# Fitting a minibinder to a Mucilaginibacter gynuensis response regulator

The surface this binder covers is mostly helical, with hydrophobic and charged side chains lying side by side and loops at its margins. It belongs to a response regulator from Mucilaginibacter gynuensis, shown here as what may be a single domain. Every structure and binding effect below is predicted by computation, and none is measured at the bench.

Target sequence: MCRVIVIDDNPMDHLIMRKTLERFDIFHDALFSFSGEAIIAFLEECYDEPAVLPDLIFLDLNMPFSGRAFLQHMEVLYKSLHKQPAIYILSSSIDPADKELVNAYEFVKDFLVKPVSTEALFFIESAYRSEKRLAS

Starting binder, 67 residues: SLEELKAKVAEAAEEAKKEYEDPKIQIDGLSFYQFQIDVDDDGETVVYTVYFALDSDGEVLDEEVYQ

Backbone model:
Amino acid sequence: MCRVIVIDDNPMDHLIMRKTLERFDIFHDALFSFSGEAIIAFLEECYDEPAVLPDLIFLDLNMPFSGRAFLQHMEVLYKSLHKQPAIYILSSSIDPADKELVNAYEFVKDFLVKPVSTEALFFIESAYRSEKRLAS
Amino acid sequence: SLEELKAKVAEAAEEAKKEYEDPKIQIDGLSFYQFQIDVDDDGETVVYTVYFALDSDGEVLDEEVYQ
């Protein structure tokens, strides 16, 4: 099982992602949040509990309290986490400034344009399974 | 009452789903809809947003309602 958190303040994007993730056996139990602040608080509270910490975070950049603020906070917190998530950035458009965040943060794996498709999640599943085999 | 409000919201959402509207997003054979309903709560109009998904056969897969 892969523990997934989706952070996005748009209920339509939550619904799309939920229906898409449930097509994959390892992603069907995702936690959805409208608040990046709530997730930072959760990570700070549970930093030493790998059983409840996420493996993947899908992070929307286009939130009122920005996804960039989430990344800045995560940069401080990341190495303290006893299990470190991979972050996939979600955006409504192809923007070079948003894509550069992949290079700015070691924990950001890739950039995805919304809506996220089954095809995109297939590649993410493959990457996750490959990393788990190498870590074993 | 809260229970009466929930019933009004559910009824309004069911009636709205019967109308033909263009989906907001179509992806992977699914159609996603968003619309607003106005519900009276003790003389005040409360606006709810309804989100739902249909499969390619037109069957409702999921529905969420937000204030």
């Amino acid at each position: 099982m892969c523990r997934v958190i989706v952070i996005d303040d748009n209920p339509m994007d939550h619904l799309i992602m939920r229906k898409t993730l449930e097509r994959f056996d390892i992603f069907h139990d995702a936690l959805f949040s409208f608040s990046g602040e709530a997730i930072i608080a959760f990570l700070e509270e549970c930093y030493d509990e790998p059983a409840v910490l996420p493996d993947l975070i899908f992070l929307d950049l286009n939130m009122p309290f920005s996804g960039r603020a989430f990344l800045q906070h995560m940069e401080v917190l990341y190495k303290s986490l006893h299990k470190q998530p991979a972050i996939y950035i979600l955006s409504s458009s192809i923007d070079p400034a948003d894509k550069e965040l992949v290079n700015a943060y070691e924990f950001v794996k890739d950039f995805l344009v919304k809506p996220v498709s089954t095809e995109a999640l297939f590649f993410i599943e493959s990457a996750y399974r490959s990393e788990k085999r190498l870590a074993s | 009452s809260l229970e009466e409000l929930k019933a009004k919201v559910a009824e309004a959402a069911e009636e709205a789903k019967k109308e033909y509207e263009d989906p907001k997003i179509q992806i992977d054979g699914l159609s996603f809809y968003q619309f607003q309903i106005d519900v009276d709560d003790d003389g005040e109009t409360v606006v709810y947003t309804v989100y739902f998904a249909l499969d390619s056969d037109g069957e409702v897969l999921d529905e969420e309602v937000y204030q």

The binder presents a four-stranded sheet. Its Phe32 lies among target Met12, Leu15, Ile16 and Lys19, while Tyr51 and Tyr66 meet target Pro11. Binder Asp62 and Glu64 form salt bridges with target Lys19 and Arg18, respectively, and Ile27 and Asp28 reach the target's stretch from Pro115 to Thr118.

Each round changes the incumbent, the best binder so far, and is compared with it.

## Round 1

What does glutamate in place of Asp62, on the fourth strand, do?

Prediction: Binding is essentially unchanged, and Asp62 stays. The longer acid keeps its contact with target Leu15 and its salt bridge to Lys19, and also pairs with Arg18. The extra pairing brings no evident gain.

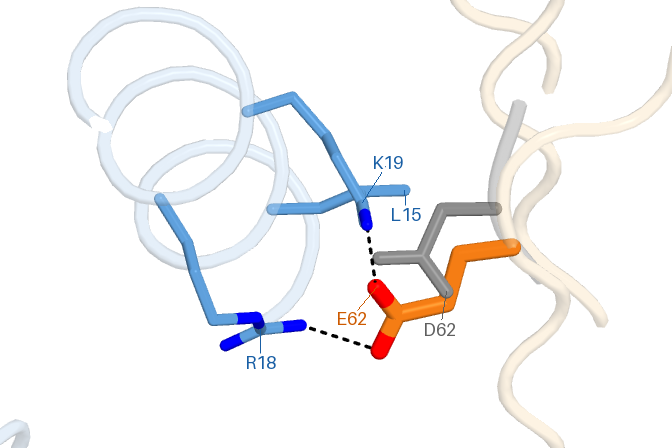
Glutamate in place of Asp62 near target Leu15, Arg18 and Lys19, with the old side chain gray, the new one orange and the target's residues blue. Each close-up shows one of several predicted models, with close polar atoms joined by dashes; only those that persist from model to model count as bonds in the text.

## Round 2

How does the binder fare with phenylalanine in place of Leu30 and glycine in place of Asp62?

Prediction: The pair is predicted to weaken binding and is dropped. No reliable complex emerges. Leu30, on the second strand, normally touches target Arg23, where a ring may fit poorly. Glycine gives up the salt bridge to target Lys19 and tends to destabilize strands. Either could be responsible.

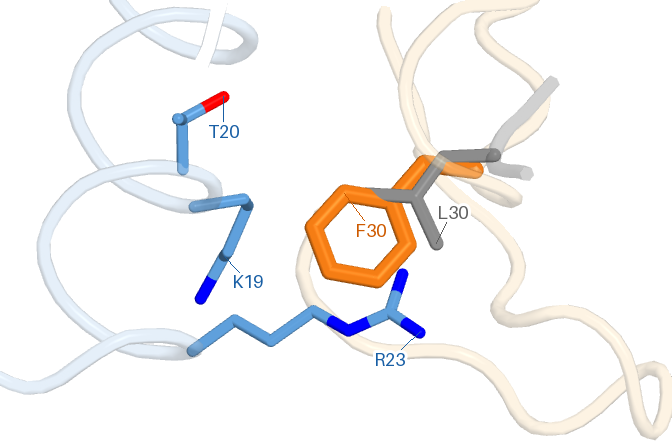
Phenylalanine in place of Leu30, with target Lys19, Thr20 and Arg23.

## Round 3

What follows from arginine in place of Phe32, lysine in place of Tyr33 and histidine in place of Tyr51?

Prediction: The predicted effect is strongly negative, and the incumbent stands. The variant's placement is uncertain. Phe32 and Tyr51 cover the hydrophobic patch around target Met12, which Tyr33 only grazes, so charged or more polar replacements plausibly suit it badly.

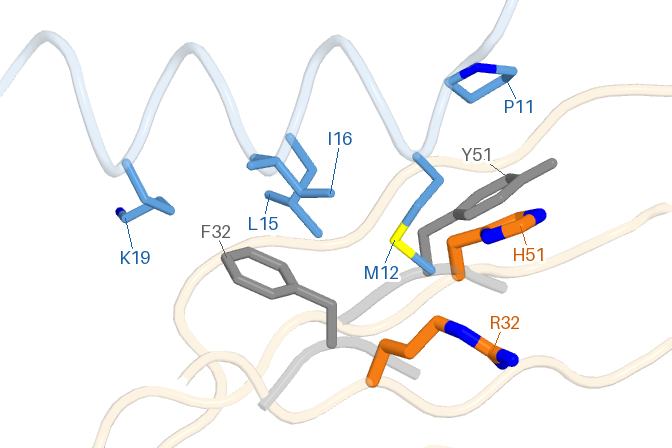
Arginine in place of Phe32 and histidine in place of Tyr51, overlaid on the incumbent's pose, with target Pro11, Met12, Leu15, Ile16 and Lys19.

## Round 4

What about arginine in place of Asp28, methionine in place of Glu64 and arginine in place of Tyr66?

Prediction: This set is predicted to be very harmful and is discarded, with no dependable binding geometry. It replaces the loop acid that hydrogen-bonds to target Thr118, the partner of target Arg18, and the ring against target Pro11 and Phe34. Adding positive charge opposite a basic helix may compound the damage.

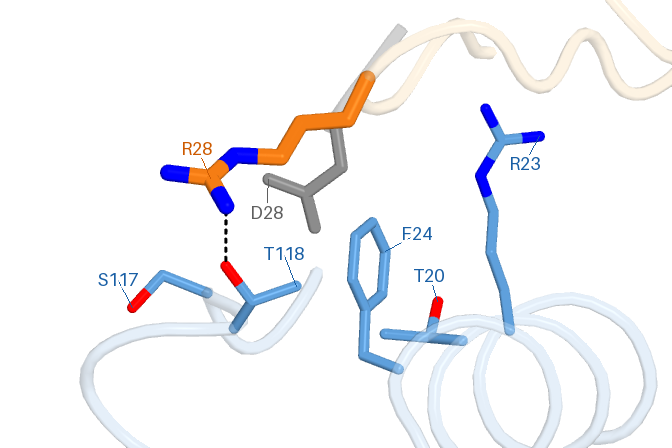
Arginine in place of Asp28, with target Arg23, Phe24 and Thr118.

## Round 5

Suppose the binder has threonine in place of Tyr51, isoleucine in place of Asp62 and methionine in place of Tyr66. What happens?

Prediction: Predicted binding weakens sharply, so none is kept. The complex cannot be modelled with confidence. Both rings beside target Pro11 disappear, along with the charge opposite target Lys19, and their separate costs are unknown.

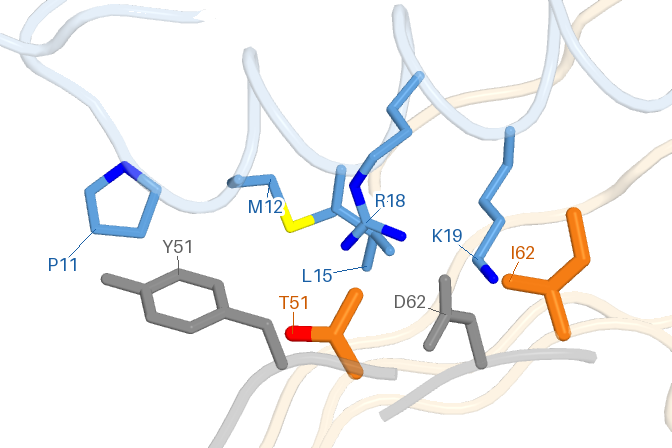
Isoleucine in place of Asp62 and threonine in place of Tyr51, with target Pro11, Met12, Leu15 and Lys19.

## Round 6

What is the effect of histidine in place of Ile27, on the first strand?

Prediction: The change is predicted to strengthen binding and joins the incumbent. Isoleucine touches target Pro115 and Ser117. Histidine touches target Pro115 and Ile16, and hydrogen-bonds to the backbone of Val116. A ring that can both pack and satisfy a backbone polar group seems to suit this loop, even though binder Asp28 loses part of its hold on target Thr118.

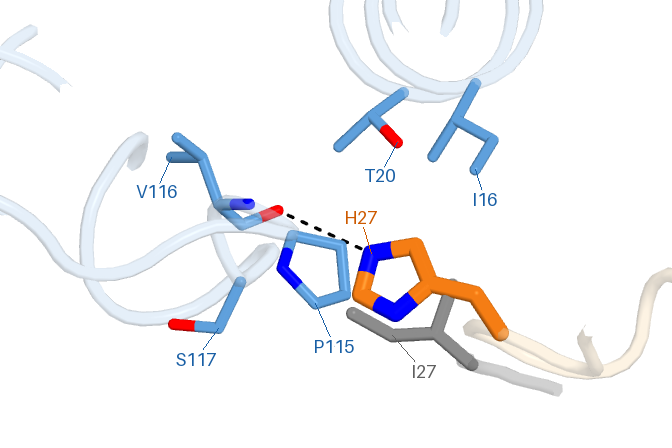
Histidine in place of Ile27, with target Ile16, Pro115, Val116 and Ser117.

## Round 7

How do tyrosine in place of Ile25, phenylalanine in place of His27 and phenylalanine in place of Leu30 work together?

Prediction: They are predicted to weaken binding greatly and are set aside. No trustworthy pose results. In the incumbent, Ile25 touches target Ile16 and Leu30 now touches target Lys19. Larger rings may crowd these sites, and phenylalanine cannot reproduce the histidine's side-chain hydrogen bonding.

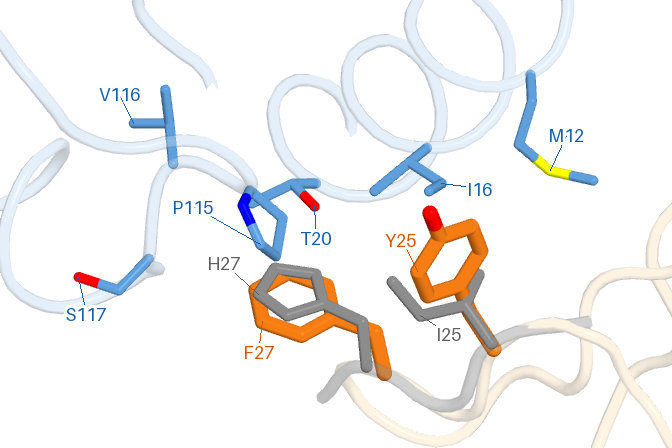
Phenylalanine in place of His27 and tyrosine in place of Ile25, with target Ile16, Pro115 and Val116.

## Round 8

What does histidine in place of Tyr66, on the fourth strand, do?

Prediction: The predicted effect is negative, and Tyr66 stays. Both rings meet target Pro11 and Phe34, so the contacts alone do not explain the result. The smaller, more polar histidine may cover these hydrophobic residues less well.

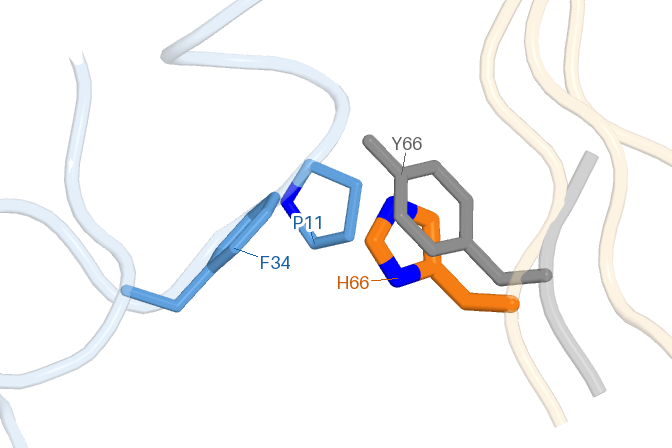
Histidine in place of Tyr66, with target Pro11 and Phe34.

## Round 9

What comes of leucine in place of Ile25, leucine in place of Gln34 and asparagine in place of Asp62?

Prediction: The combination is predicted to be very harmful and is not adopted. Its position on the target is unresolved. Asparagine removes a like charge near target Glu22 but forfeits the salt bridge to Lys19. The leucines alter a contact with target Ile16 and a marginal one with Met12, and may share the blame.

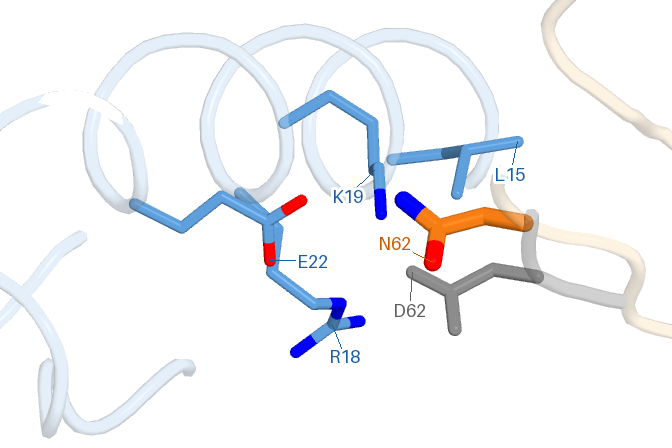
Asparagine in place of Asp62, overlaid on the incumbent's pose, with target Leu15, Arg18, Lys19 and Glu22.

## Round 10

What happens with phenylalanine in place of His27, serine in place of Phe32 and lysine in place of Tyr66?

Prediction: A large loss of binding is predicted, leaving the incumbent as it is. No convincing complex forms. Serine is probably too small to cover target Met12, Leu15 and Ile16, but the other changes also disturb the sites at target Val116 and Pro11.

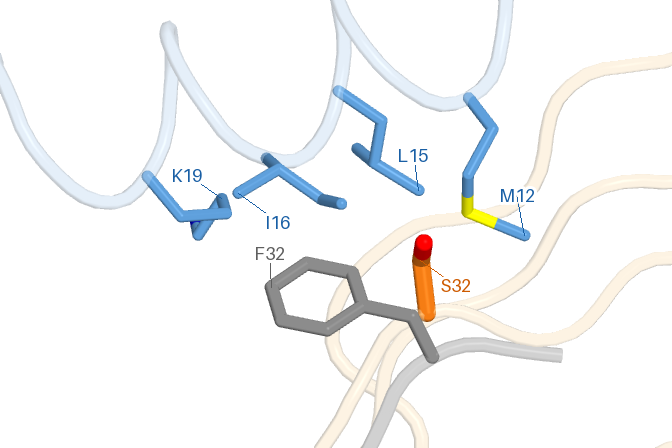
Serine in place of Phe32, overlaid on the incumbent's pose, with target Met12, Leu15, Ile16 and Lys19.

## Round 11

What about phenylalanine in place of Ala53 and glycine in place of Asp62?

Prediction: The predicted effect is strongly negative, and both are dropped. The docking is unreliable. Ala53, on the third strand, only brushes target Leu15, but that need not mean there is room for a ring. Glycine again removes the acid facing target Lys19.

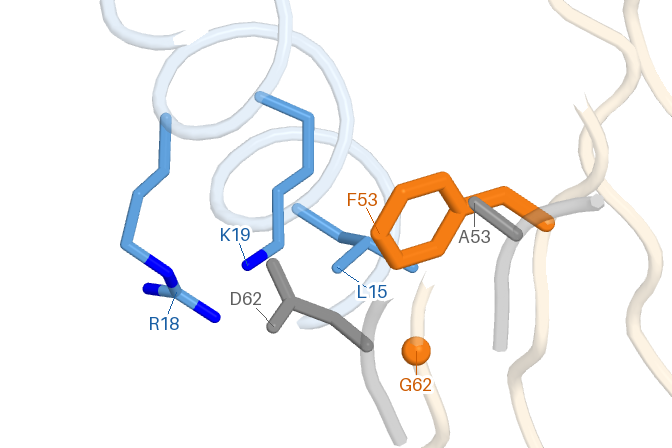
Glycine in place of Asp62 and phenylalanine in place of Ala53, with target Leu15, Arg18 and Lys19.

## Round 12

What does glutamate in place of Asp28, in the loop after the first strand, do?

Prediction: It is predicted to be harmless but no better, so Asp28 remains. Glutamate rests against target Phe24 and Thr118 and adds a hydrogen bond to the Thr118 backbone, while the backbone hydrogen bond involving target Arg23 disappears. Elsewhere, binder Leu30 gains target Arg23, and binder Asp62 gains target Arg18 but loses Leu15. These shifts appear to cancel.

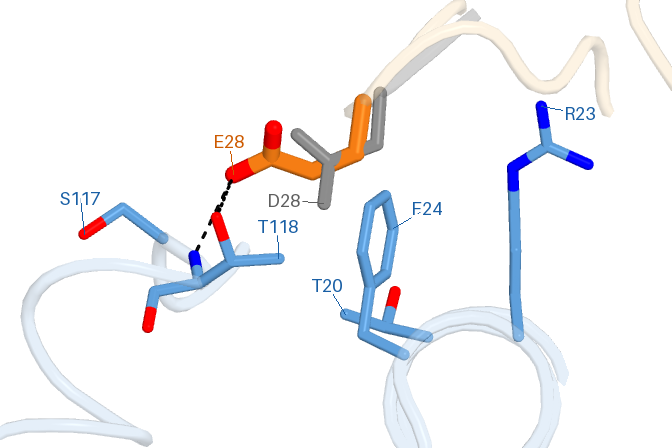
Glutamate in place of Asp28, with target Arg23, Phe24 and Thr118.

## Round 13

How does valine in place of Ile25 combine with glutamate in place of Asp28?

Prediction: The pair is predicted to be helpful, and both are carried forward. Glu28 makes the same contacts as in round 12, and Leu30 again reaches target Arg23. Since glutamate alone is neutral, valine appears to make the difference, at least alongside it. Valine touches target Ile16 just as isoleucine does, so its own contacts do not show why.

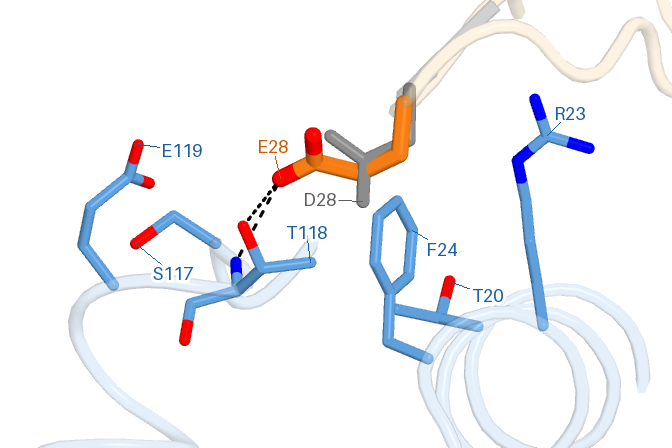
Glutamate in place of Asp28, with target Arg23, Phe24, Ser117 and Thr118.

## Round 14

What results from alanine in place of Glu3, phenylalanine in place of Tyr33 and glutamate in place of Asp62?

Prediction: Predicted binding strengthens, and all three enter the incumbent. The contacts offer little explanation. Position 3, in the binder's helix, has no stable target contact, and either ring at 33 only skims target Met12. Asp62 by now pairs with both target Arg18 and Lys19; glutamate does likewise, while lying near the like-charged target Glu22.

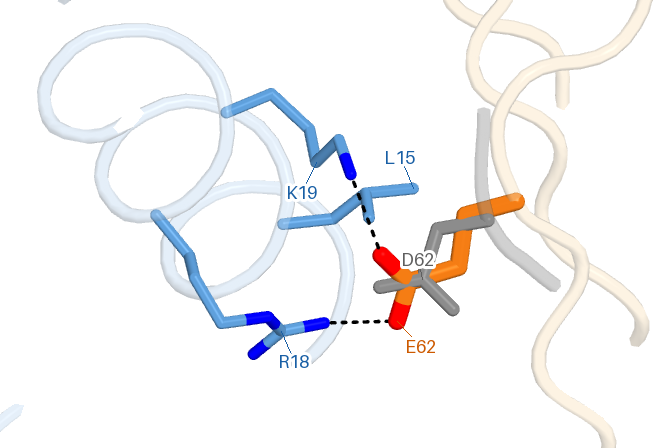
Glutamate in place of Asp62, with target Leu15, Arg18 and Lys19.

## Round 15

What is the effect of isoleucine in place of Val25, phenylalanine in place of His27 and asparagine in place of Glu28?

Prediction: These changes are predicted to weaken binding and are not kept. Ile25 adds contact with target Pro115, and Phe27 touches target Val116 without hydrogen-bonding to it. Asn28 retains the contacts Glu28 now has with target Arg23 and Phe24, but leaves Thr118 for a hydrogen bond to Thr20. The extra packing apparently fails to repay the lost polar contacts.

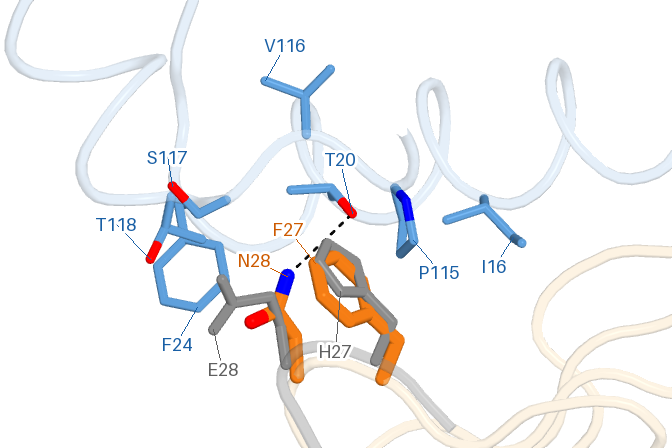
Asparagine in place of Glu28 and phenylalanine in place of His27, with target Thr20, Phe24, Val116 and Thr118.

## Round 16

What do glutamate in place of Lys6, leucine in place of Tyr20 and asparagine in place of Asp22 do?

Prediction: The predicted effect is positive, and all three are adopted. Position 6 is in the binder's helix and the others are in a loop. None holds a steady target contact before or after, so the interface does not explain the gain. An indirect effect on the binder's fold is possible.

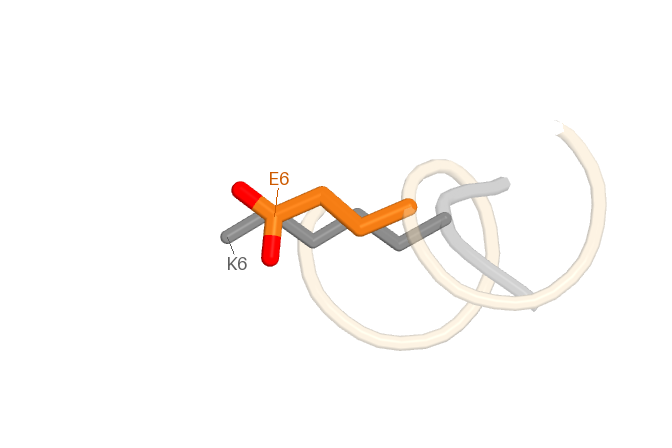
Glutamate in place of Lys6, with no target residue near enough to draw.

## Round 17

How does the binder fare with tyrosine in place of Phe32, methionine in place of Tyr51 and phenylalanine in place of Tyr66?

Prediction: Together they are predicted to be very harmful, and the incumbent holds. Modest as the changes look, no credible pose is found. A hydroxyl at 32 may sit badly among target Met12, Leu15 and Ile16, though losing a ring and a hydroxyl beside target Pro11 could matter too.

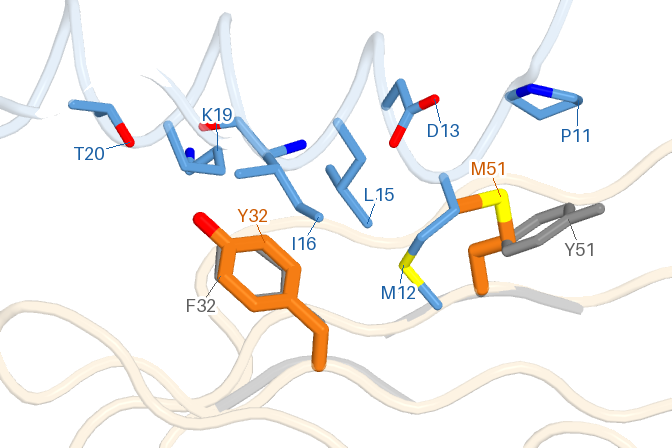
Tyrosine in place of Phe32 and methionine in place of Tyr51, overlaid on the incumbent's pose, with target Pro11, Met12, Leu15 and Ile16.

## Round 18

What happens with tyrosine in place of Phe33 and aspartate in place of Glu62?

Prediction: This partial reversal of round 14 is predicted to weaken binding, so Phe33 and Glu62 stay. Tyr33 still just grazes target Met12, and Asp62 keeps target Leu15, Arg18 and Lys19 while avoiding Glu22. The contacts do not account for the loss, but at least one of these two positions appears to matter.

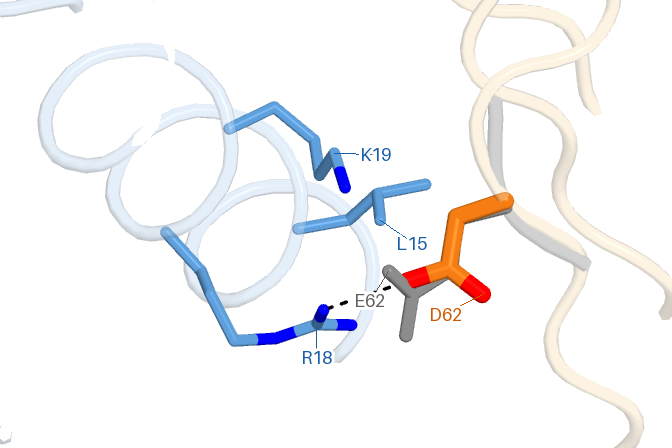
Aspartate in place of Glu62, with target Leu15, Arg18 and Lys19.

## Round 19

What follows from phenylalanine in place of His27 and histidine in place of Tyr66?

Prediction: The predicted effect is negative, and neither is retained. Phe27 again touches target Val116 without the hydrogen bond, and His66 still meets target Pro11 and Phe34. Binder Glu28 also loses target Phe24, and Leu30 loses target Lys19. Because His66 alone is unfavorable in round 8, the cost of Phe27 remains uncertain.

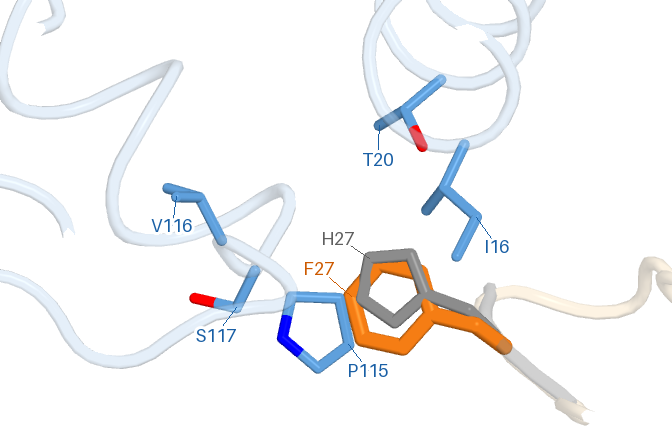
Phenylalanine in place of His27, with target Ile16, Pro115 and Val116.

## The resulting binder

The best design comes from round 16. It has a confidently modelled interface and is predicted to bind far better than the start, differing by Ala3, Glu6, Leu20, Asn22, Val25, His27, Glu28, Phe33 and Glu62.

Final sequence: SLAELEAKVAEAAEEAKKELENPKVQHEGLSFFQFQIDVDDDGETVVYTVYFALDSDGEVLEEEVYQ

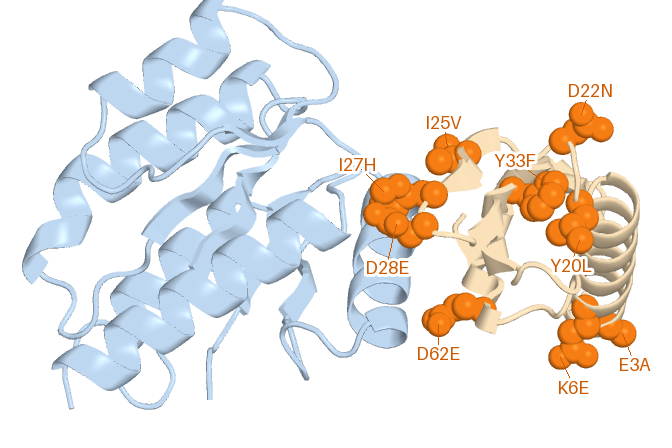
The whole final complex, with the target pale blue, the binder pale orange and side chains that differ from the start as orange spheres.

## What this target wants from a binder

The predictions favor hydrophobic cover over target Pro11, Met12, Leu15, Ile16 and Phe34. Binder Phe32, Tyr51 and Tyr66 supply the rings, with the smaller Val25 and Ala53 alongside and Leu30 against target Lys19 and Arg23. Only Tyr66 among these rings is tested alone.

They also favor acids at binder positions 62 and 64, facing target Arg18 and Lys19. Near the target's far loop, the preference is for His27, which packs while hydrogen-bonding to the Val116 backbone, and an acid at 28 that engages Thr118. Glutamate at 28 or 62 comes out ahead of aspartate only in combination with other changes.

The predictions argue against histidine at 66 and, on the less direct evidence of combined changes, against replacing the rings at 32 and 51, removing the acids, or putting bulky aromatics at 25, 30 or 53.